Mutating a minibinder against deoxyribose-phosphate aldolase

The target is deoxyribose-phosphate aldolase from Corynebacterium.

Target sequence: MIPIVSGPEASVDKARELAAGGEGVCVPPTLLTALGQVPGPVVSWAGYPTGQHHSLIKASEARLAVQCGAGMVLVVPDPAAVVAGTSTALITELVTTREAVPHPASLALVLDTDLFAADVIARTAEHAQAAGFDAVVVKKETPQLALPTYVWDEANAGLLVR

Starting binder sequence: DRYRDFLDEVRRLYRRYGDIDPNARTIFEIILEDFEDVLRRSRGGDDDGERAFETARRDATQVIRVLESRLERKEERRRRRR

The predicted pose of the binder on its target:
């Protein structure tokens, strides 16, 4: 489980303390530069919490997070694009982000299981795969999806690796 | 007619790049399927159908712009290795 540091109590000292366990740490983008080197993977996010930002802004946030030390970025998609009757708006956002954040940096798409039906989540994971994403993040257990799946456990402030 | 011009452009890109990059092939297929659905809904000149088409066309144009430079470089590298 990768511990998550967020909210008004988030600090570099807390992030380093949690990272010392060797499982890594997930931090807001604003803490990345000061975090320095820590044991394990460094994860951050783009477009959190709503995903309702311009796609170029989210792509730039993700790119900057990687430049500041993140190895993986959790991207929150525009929920309107996720539920739209056509997939082109969503594909545009995902491709734009992947192009801004070249491999080997990992991208994961956040698919909140409280917002979307199971069939929408499955279809969206397939589109994320086609756009070159490496994983998806859900809030609750799901049937197998087209990509490796993490669970964002809000109660324990952690990212569960599957 | 402008609908046809755009779809012909996407089909040309699909034929040119579809064997080079499987993910791009899938993306172009999604774009084509979406537009076929929009065209069926807009056959009667429905204002909602035309707005949906223009929105989708604008998004697809952006996807193509983002991908095309990378796909051109990949195509060129493949030609040189043959």
């Amino acid at each position: 489980m990768i511990p998550i540091v967020s909210g008004p109590e988030a600090s570099v000292d807390k992030a380093r303390e949690l990272a010392a366990g060797g499982e890594g740490v997930c931090v807001p983008p604003t803490l990345l530069t000061a975090l320095g080197q820590v044991p394990g993977p460094v994860v951050s996010w783009a477009g959190y919490p709503t995903g309702q930002h311009h796609s170029l802004i989210k792509a730039s946030e993700a790119r900057l997070a990687v430049q500041c030390g993140a190895g993986m970025v959790l991207v929150v998609p525009d929920p309107a694009a996720v539920v739209a009757g056509t997939s082109t708006a969503l594909i545009t956002e995902l491709v734009t982000t992947r192009e801004a954040v070249p491999h080997p940096a990992s991208l994961a798409l956040v698919l909140d299981t409280d917002l979307f039906a199971a069939d929408v989540i499955a279809r969206t994971a397939e589109h994320a795969q086609a756009a070159g994403f490496d994983a998806v993040v859900v809030k609750k257990e799901t049937p197998q999806l087209a990509l490796p799946t993490y669970v964002w456990d809000e109660a324990n402030a952690g990212l569960l690796v599957r | 007619d402008r609908y046809r011009d755009f779809l012909d452009e996407v089909r040309r890109l699909y034929r040119r790049y579809g064997d080079i990059d499987p993910n791009a092939r899938t993306i172009f297929e999604i774009i084509l399927e979406d537009f076929e659905d929009v065209l069926r809904r807009s056959r009667g000149g429905d204002d909602d159908g035309e707005r949906a088409f223009e929105t989708a066309r604008r998004d697809a144009t952006q996807v193509i712009r983002v991908l095309e430079s990378r796909l051109e470089r990949k195509e060129e590298r493949r030609r040189r290795r043959r």

All structures and binding outcomes here are computed predictions, not measurements.

Problem: What follows from changing arginine 73 to glutamate in the binder's third helix?

Solution: The mutant scores level with the starting design, which remains the working design. Neither side chain holds a steady contact with the target, which probably explains why reversing the charge matters little.

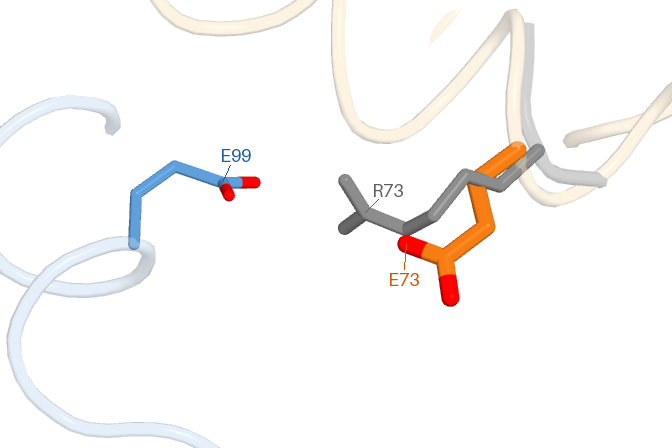
Arginine 73 to glutamate with target Glu99, showing the old side chain in gray, the new in orange and the target in blue. Dashes in these pictures mark polar contacts in a single prediction; the discussion ignores those that don't recur across predictions.

Problem: How does alanine 60 to histidine, in the third helix, fare?

Solution: It is expected to reduce affinity and is dropped. Ala60 only grazes target Thr88 and Thr92, and the mutant cannot be placed reliably on the target. There may be too little room for a ring.

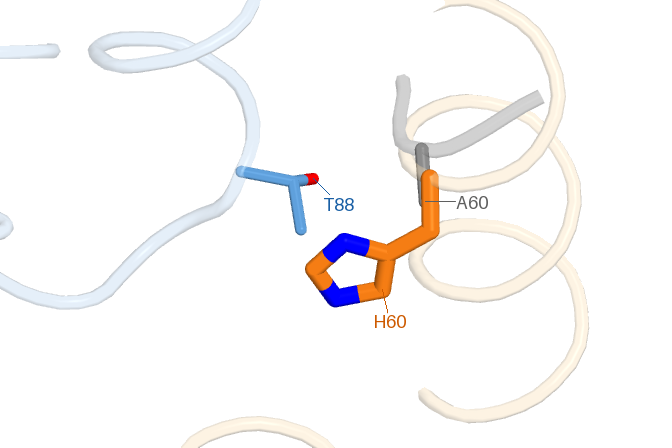
Alanine 60 to histidine, with target Thr88.

Problem: What does arginine 70 to alanine do in the third helix?

Solution: This mutant scores below the working design and is set aside. Arg70 forms a salt bridge with target Glu99, which alanine cannot make. That loss may contribute, though the mutant's binding position is uncertain.

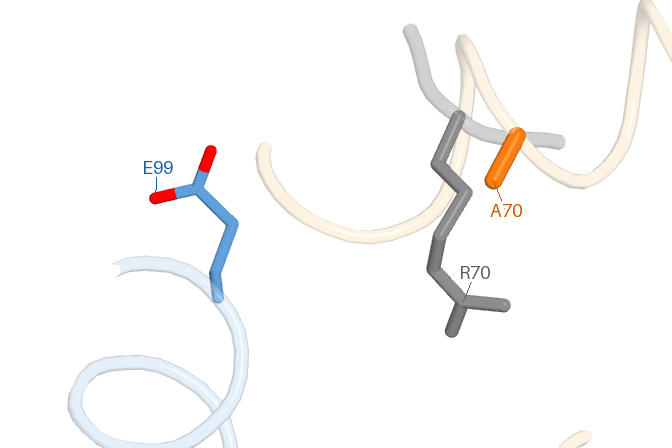
Arginine 70 to alanine, with target Glu99.

Problem: What happens on changing valine 66 to isoleucine in the third helix?

Solution: The mutation is expected to enhance affinity, and the mutant becomes the working design. Both residues rest against target Val95 and Glu99, while binder Leu67 loses its contact with Val95. Isoleucine's extra carbon plausibly fills this patch more snugly.

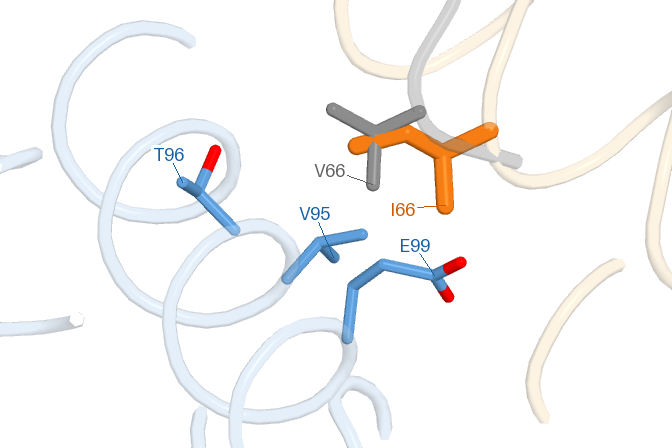
Valine 66 to isoleucine, with target Val95, Thr96 and Glu99.

Problem: How does glutamine 62 to threonine, in the third helix, compare?

Solution: Predicted affinity is essentially unchanged, and Gln62 stays. Either residue lies against target Thr92, so a shorter polar side chain seems sufficient.

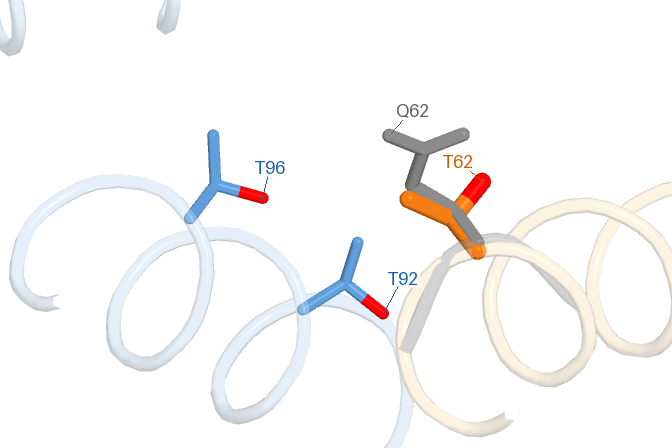
Glutamine 62 to threonine, with target Thr92 and Thr96.

Problem: What is the effect of alanine 60 to aspartate?

Solution: The mutant scores far below the working design and is dropped. Alanine's light touch on target Thr88 and Thr92 gives way to an uncertain binding arrangement. As with histidine, a larger polar group may fit poorly, and partly burying a charge could add to the cost.

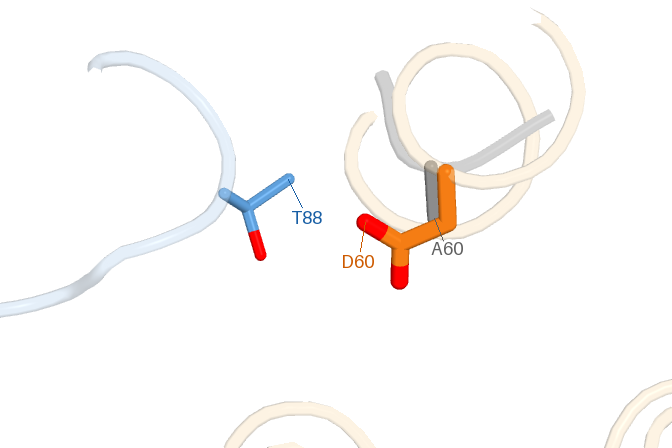
Alanine 60 to aspartate, with target Thr88.

Problem: What comes of isoleucine 27 to tyrosine in the second helix?

Solution: It is expected to reduce affinity sharply, so Ile27 stays. Isoleucine nestles against target Ile91 and Ala130, whereas the mutant yields no dependable complex. This nonpolar patch may suit an aliphatic chain better than a rigid ring tipped with a hydroxyl.

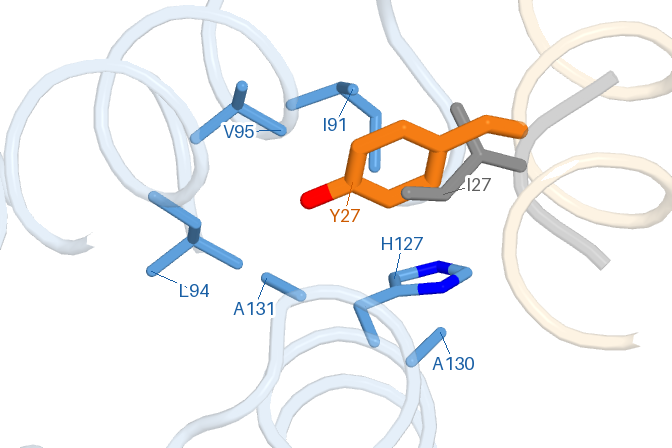
Isoleucine 27 to tyrosine, with target Ile91, Leu94, Val95, His127, Ala130 and Ala131.

Problem: How does the binder respond to isoleucine 66 to proline?

Solution: The mutant falls far below the working design and is discarded. Ile66 covers target Val95 and Glu99, but with proline the binder's placement is unclear. Proline lacks the backbone hydrogen that helices rely on and probably distorts the third helix.

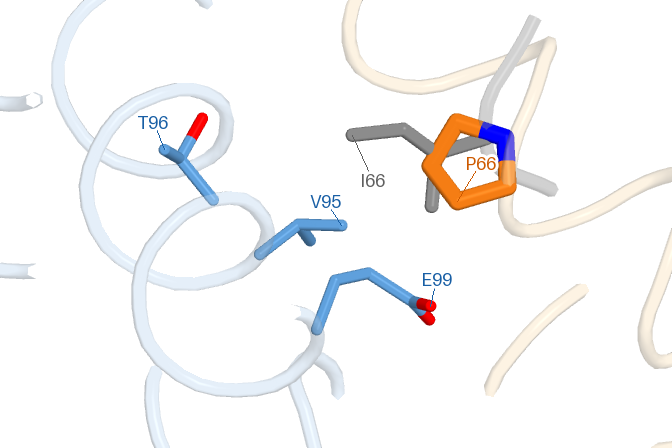
Isoleucine 66 to proline, with target Val95, Thr96 and Glu99.

Problem: What does valine 63 to histidine do in the third helix?

Solution: A large reduction in affinity is predicted, and Val63 is retained. Valine sits against target Ile91, Thr92 and Val95, and the mutant has no trustworthy bound position. Histidine is likely too bulky and polar for this mostly hydrophobic spot.

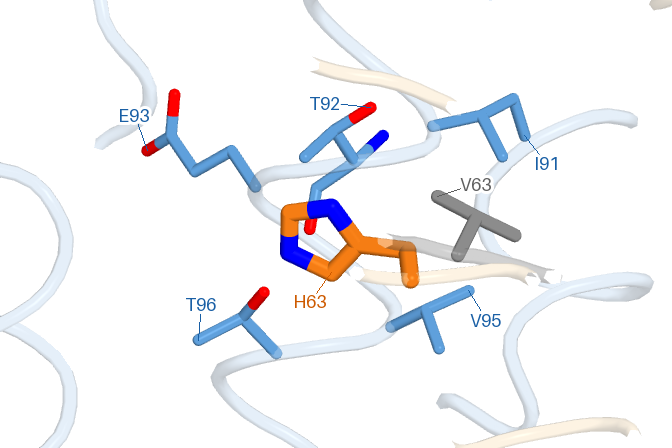
Valine 63 to histidine, overlaid on the earlier design's pose, with target Ile91, Thr92, Glu93, Val95 and Thr96.

Problem: How does arginine 41 to glutamate, in the second helix, fare?

Solution: It scores about the same, and the working design stands. Arg41 just brushes Thr86 in a target loop, and glutamate makes no lasting contact. That marginal touch appears dispensable.

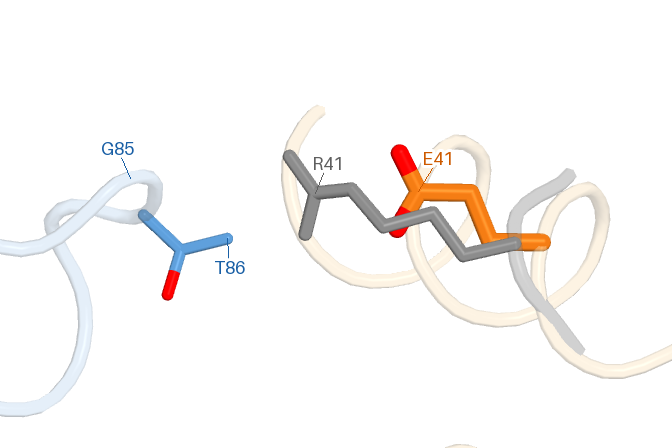
Arginine 41 to glutamate, with target Gly85 and Thr86.

Problem: What follows from leucine 13 to histidine in the first helix?

Solution: Little change in affinity is expected, and Leu13 stays. Neither residue engages the target steadily, which likely accounts for the tolerance.

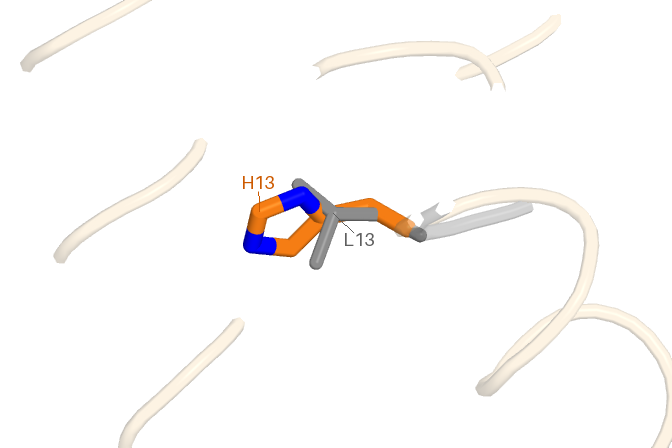
Leucine 13 to histidine, with no target residue near enough to draw.

Problem: What happens with isoleucine 66 to tyrosine?

Solution: The mutant scores below the working design and is not kept. Tyrosine still meets target Val95 and Glu99, but the backbone hydrogen bond between binder Asp59 and target Thr92 disappears. The larger ring may nudge the third helix out of position.

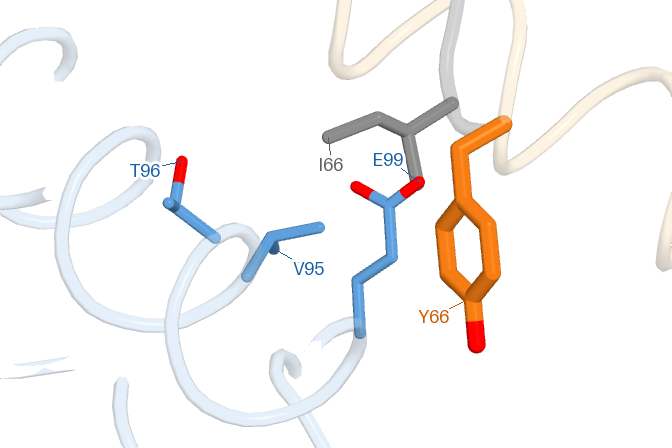
Isoleucine 66 to tyrosine, with target Val95, Thr96 and Glu99.

Problem: What is the effect of alanine 56 to leucine in the third helix?

Solution: It is expected to enhance affinity greatly, and this mutant, still carrying Ile66, becomes the working design. Alanine scarcely reaches target Thr88, while leucine packs against it, probably covering exposed nonpolar surface. The gain comes even though binder Arg70 loses its salt bridge with target Glu99.

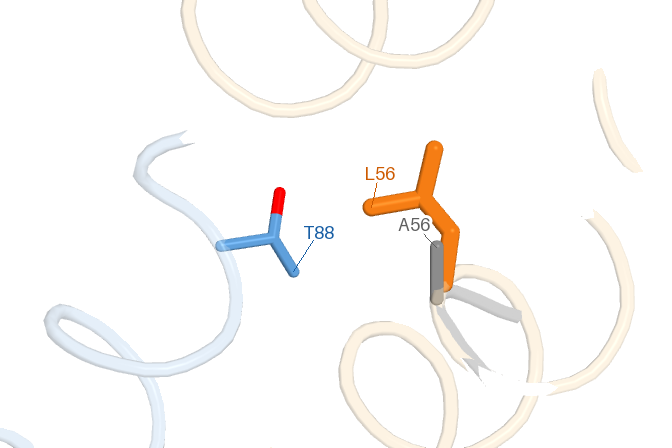
Alanine 56 to leucine, with target Thr88.

Problem: How does aspartate 59 to methionine, in the third helix, compare?

Solution: It scores below the working design, so Asp59 stays. Methionine keeps the contact with target Ala89 and the backbone hydrogen bond to target Thr92, but no longer packs against that threonine. The shorter aspartate may fit more closely. Binder Arg70 regains its salt bridge without making up the difference.

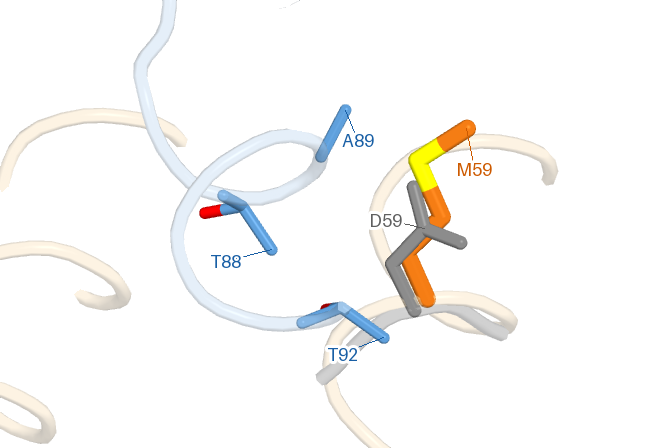
Aspartate 59 to methionine, with target Thr88, Ala89 and Thr92.

Problem: What comes of isoleucine 27 to tryptophan?

Solution: The mutation is expected to reduce affinity and is dropped. Tryptophan keeps isoleucine's contacts with target Ile91 and Ala130 and adds Val95 and Ala131. Binder Ile30 and Ile31 gain contacts with target Thr86 and Thr88, respectively, and the Arg70 salt bridge returns. However, binder Thr26, Ile30 and Asp34 stop packing against target Ala130, His127 and Thr86, respectively. The big ring seems to reseat the second helix less favorably, though the contacts do not explain why tyrosine costs more.

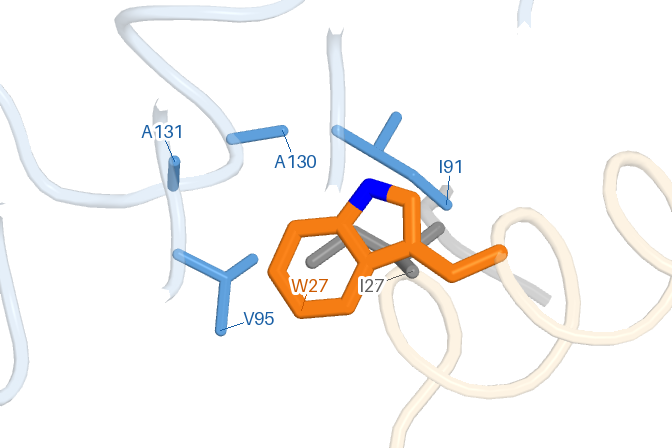
Isoleucine 27 to tryptophan, with target Ile91, Val95, Ala130 and Ala131.

Problem: What does valine 38 to aspartate do in the second helix?

Solution: The mutant scores below the working design and is set aside. Valine's faint contact with target Thr86 is lost, while the Arg70 salt bridge reappears. These changes hardly explain the drop, though aspartate's poor tendency to form helices may contribute.

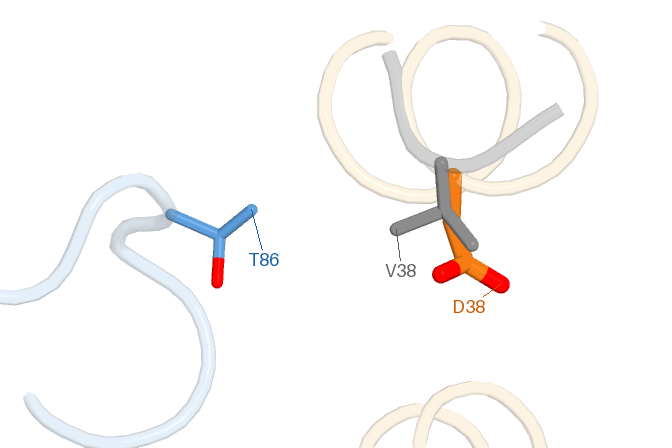
Valine 38 to aspartate, with target Thr86.

The best design overall combines valine 66 to isoleucine with alanine 56 to leucine. It scores far above the start, and its interface is predicted with confidence.

Final binder sequence: DRYRDFLDEVRRLYRRYGDIDPNARTIFEIILEDFEDVLRRSRGGDDDGERAFETLRRDATQVIRILESRLERKEERRRRRR

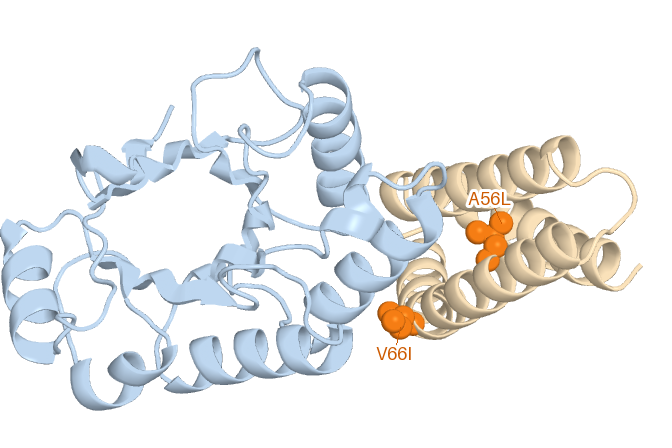
The final complex, with the target in pale blue, the binder in pale orange and the side chains that differ from the start as orange spheres.

For this target, the predictions favor aliphatic side chains of moderate size along the helix running from target Ser87 to Glu99. Binder Leu56 covers target Thr88, binder Ile27, Ile30 and Val63 gather around target Ile91, and binder Ile66 meets target Val95, Thr96 and Glu99.

Polar residues complete the modelled interface. Binder Asp34 hydrogen bonds to target Thr88 and the backbone of Ser87 and Thr88, binder Asn23 to the backbone of target Gln129, and binder Gln62 to target Thr96. Asp34 and Asn23 are untested by mutation, and threonine serves about as well at 62. Binder Asp59 is preferred to methionine beside target Thr92. Arg70 is preferred to alanine in the starting design, although the final design does without its salt bridge.

Within the binder, the predictions favor keeping position 60 small and avoiding aromatic rings at 27 and 66, histidine at 63, proline at 66 and aspartate at 38. Positions 13, 41 and 73 tolerate the mutations tried, with no expected gain.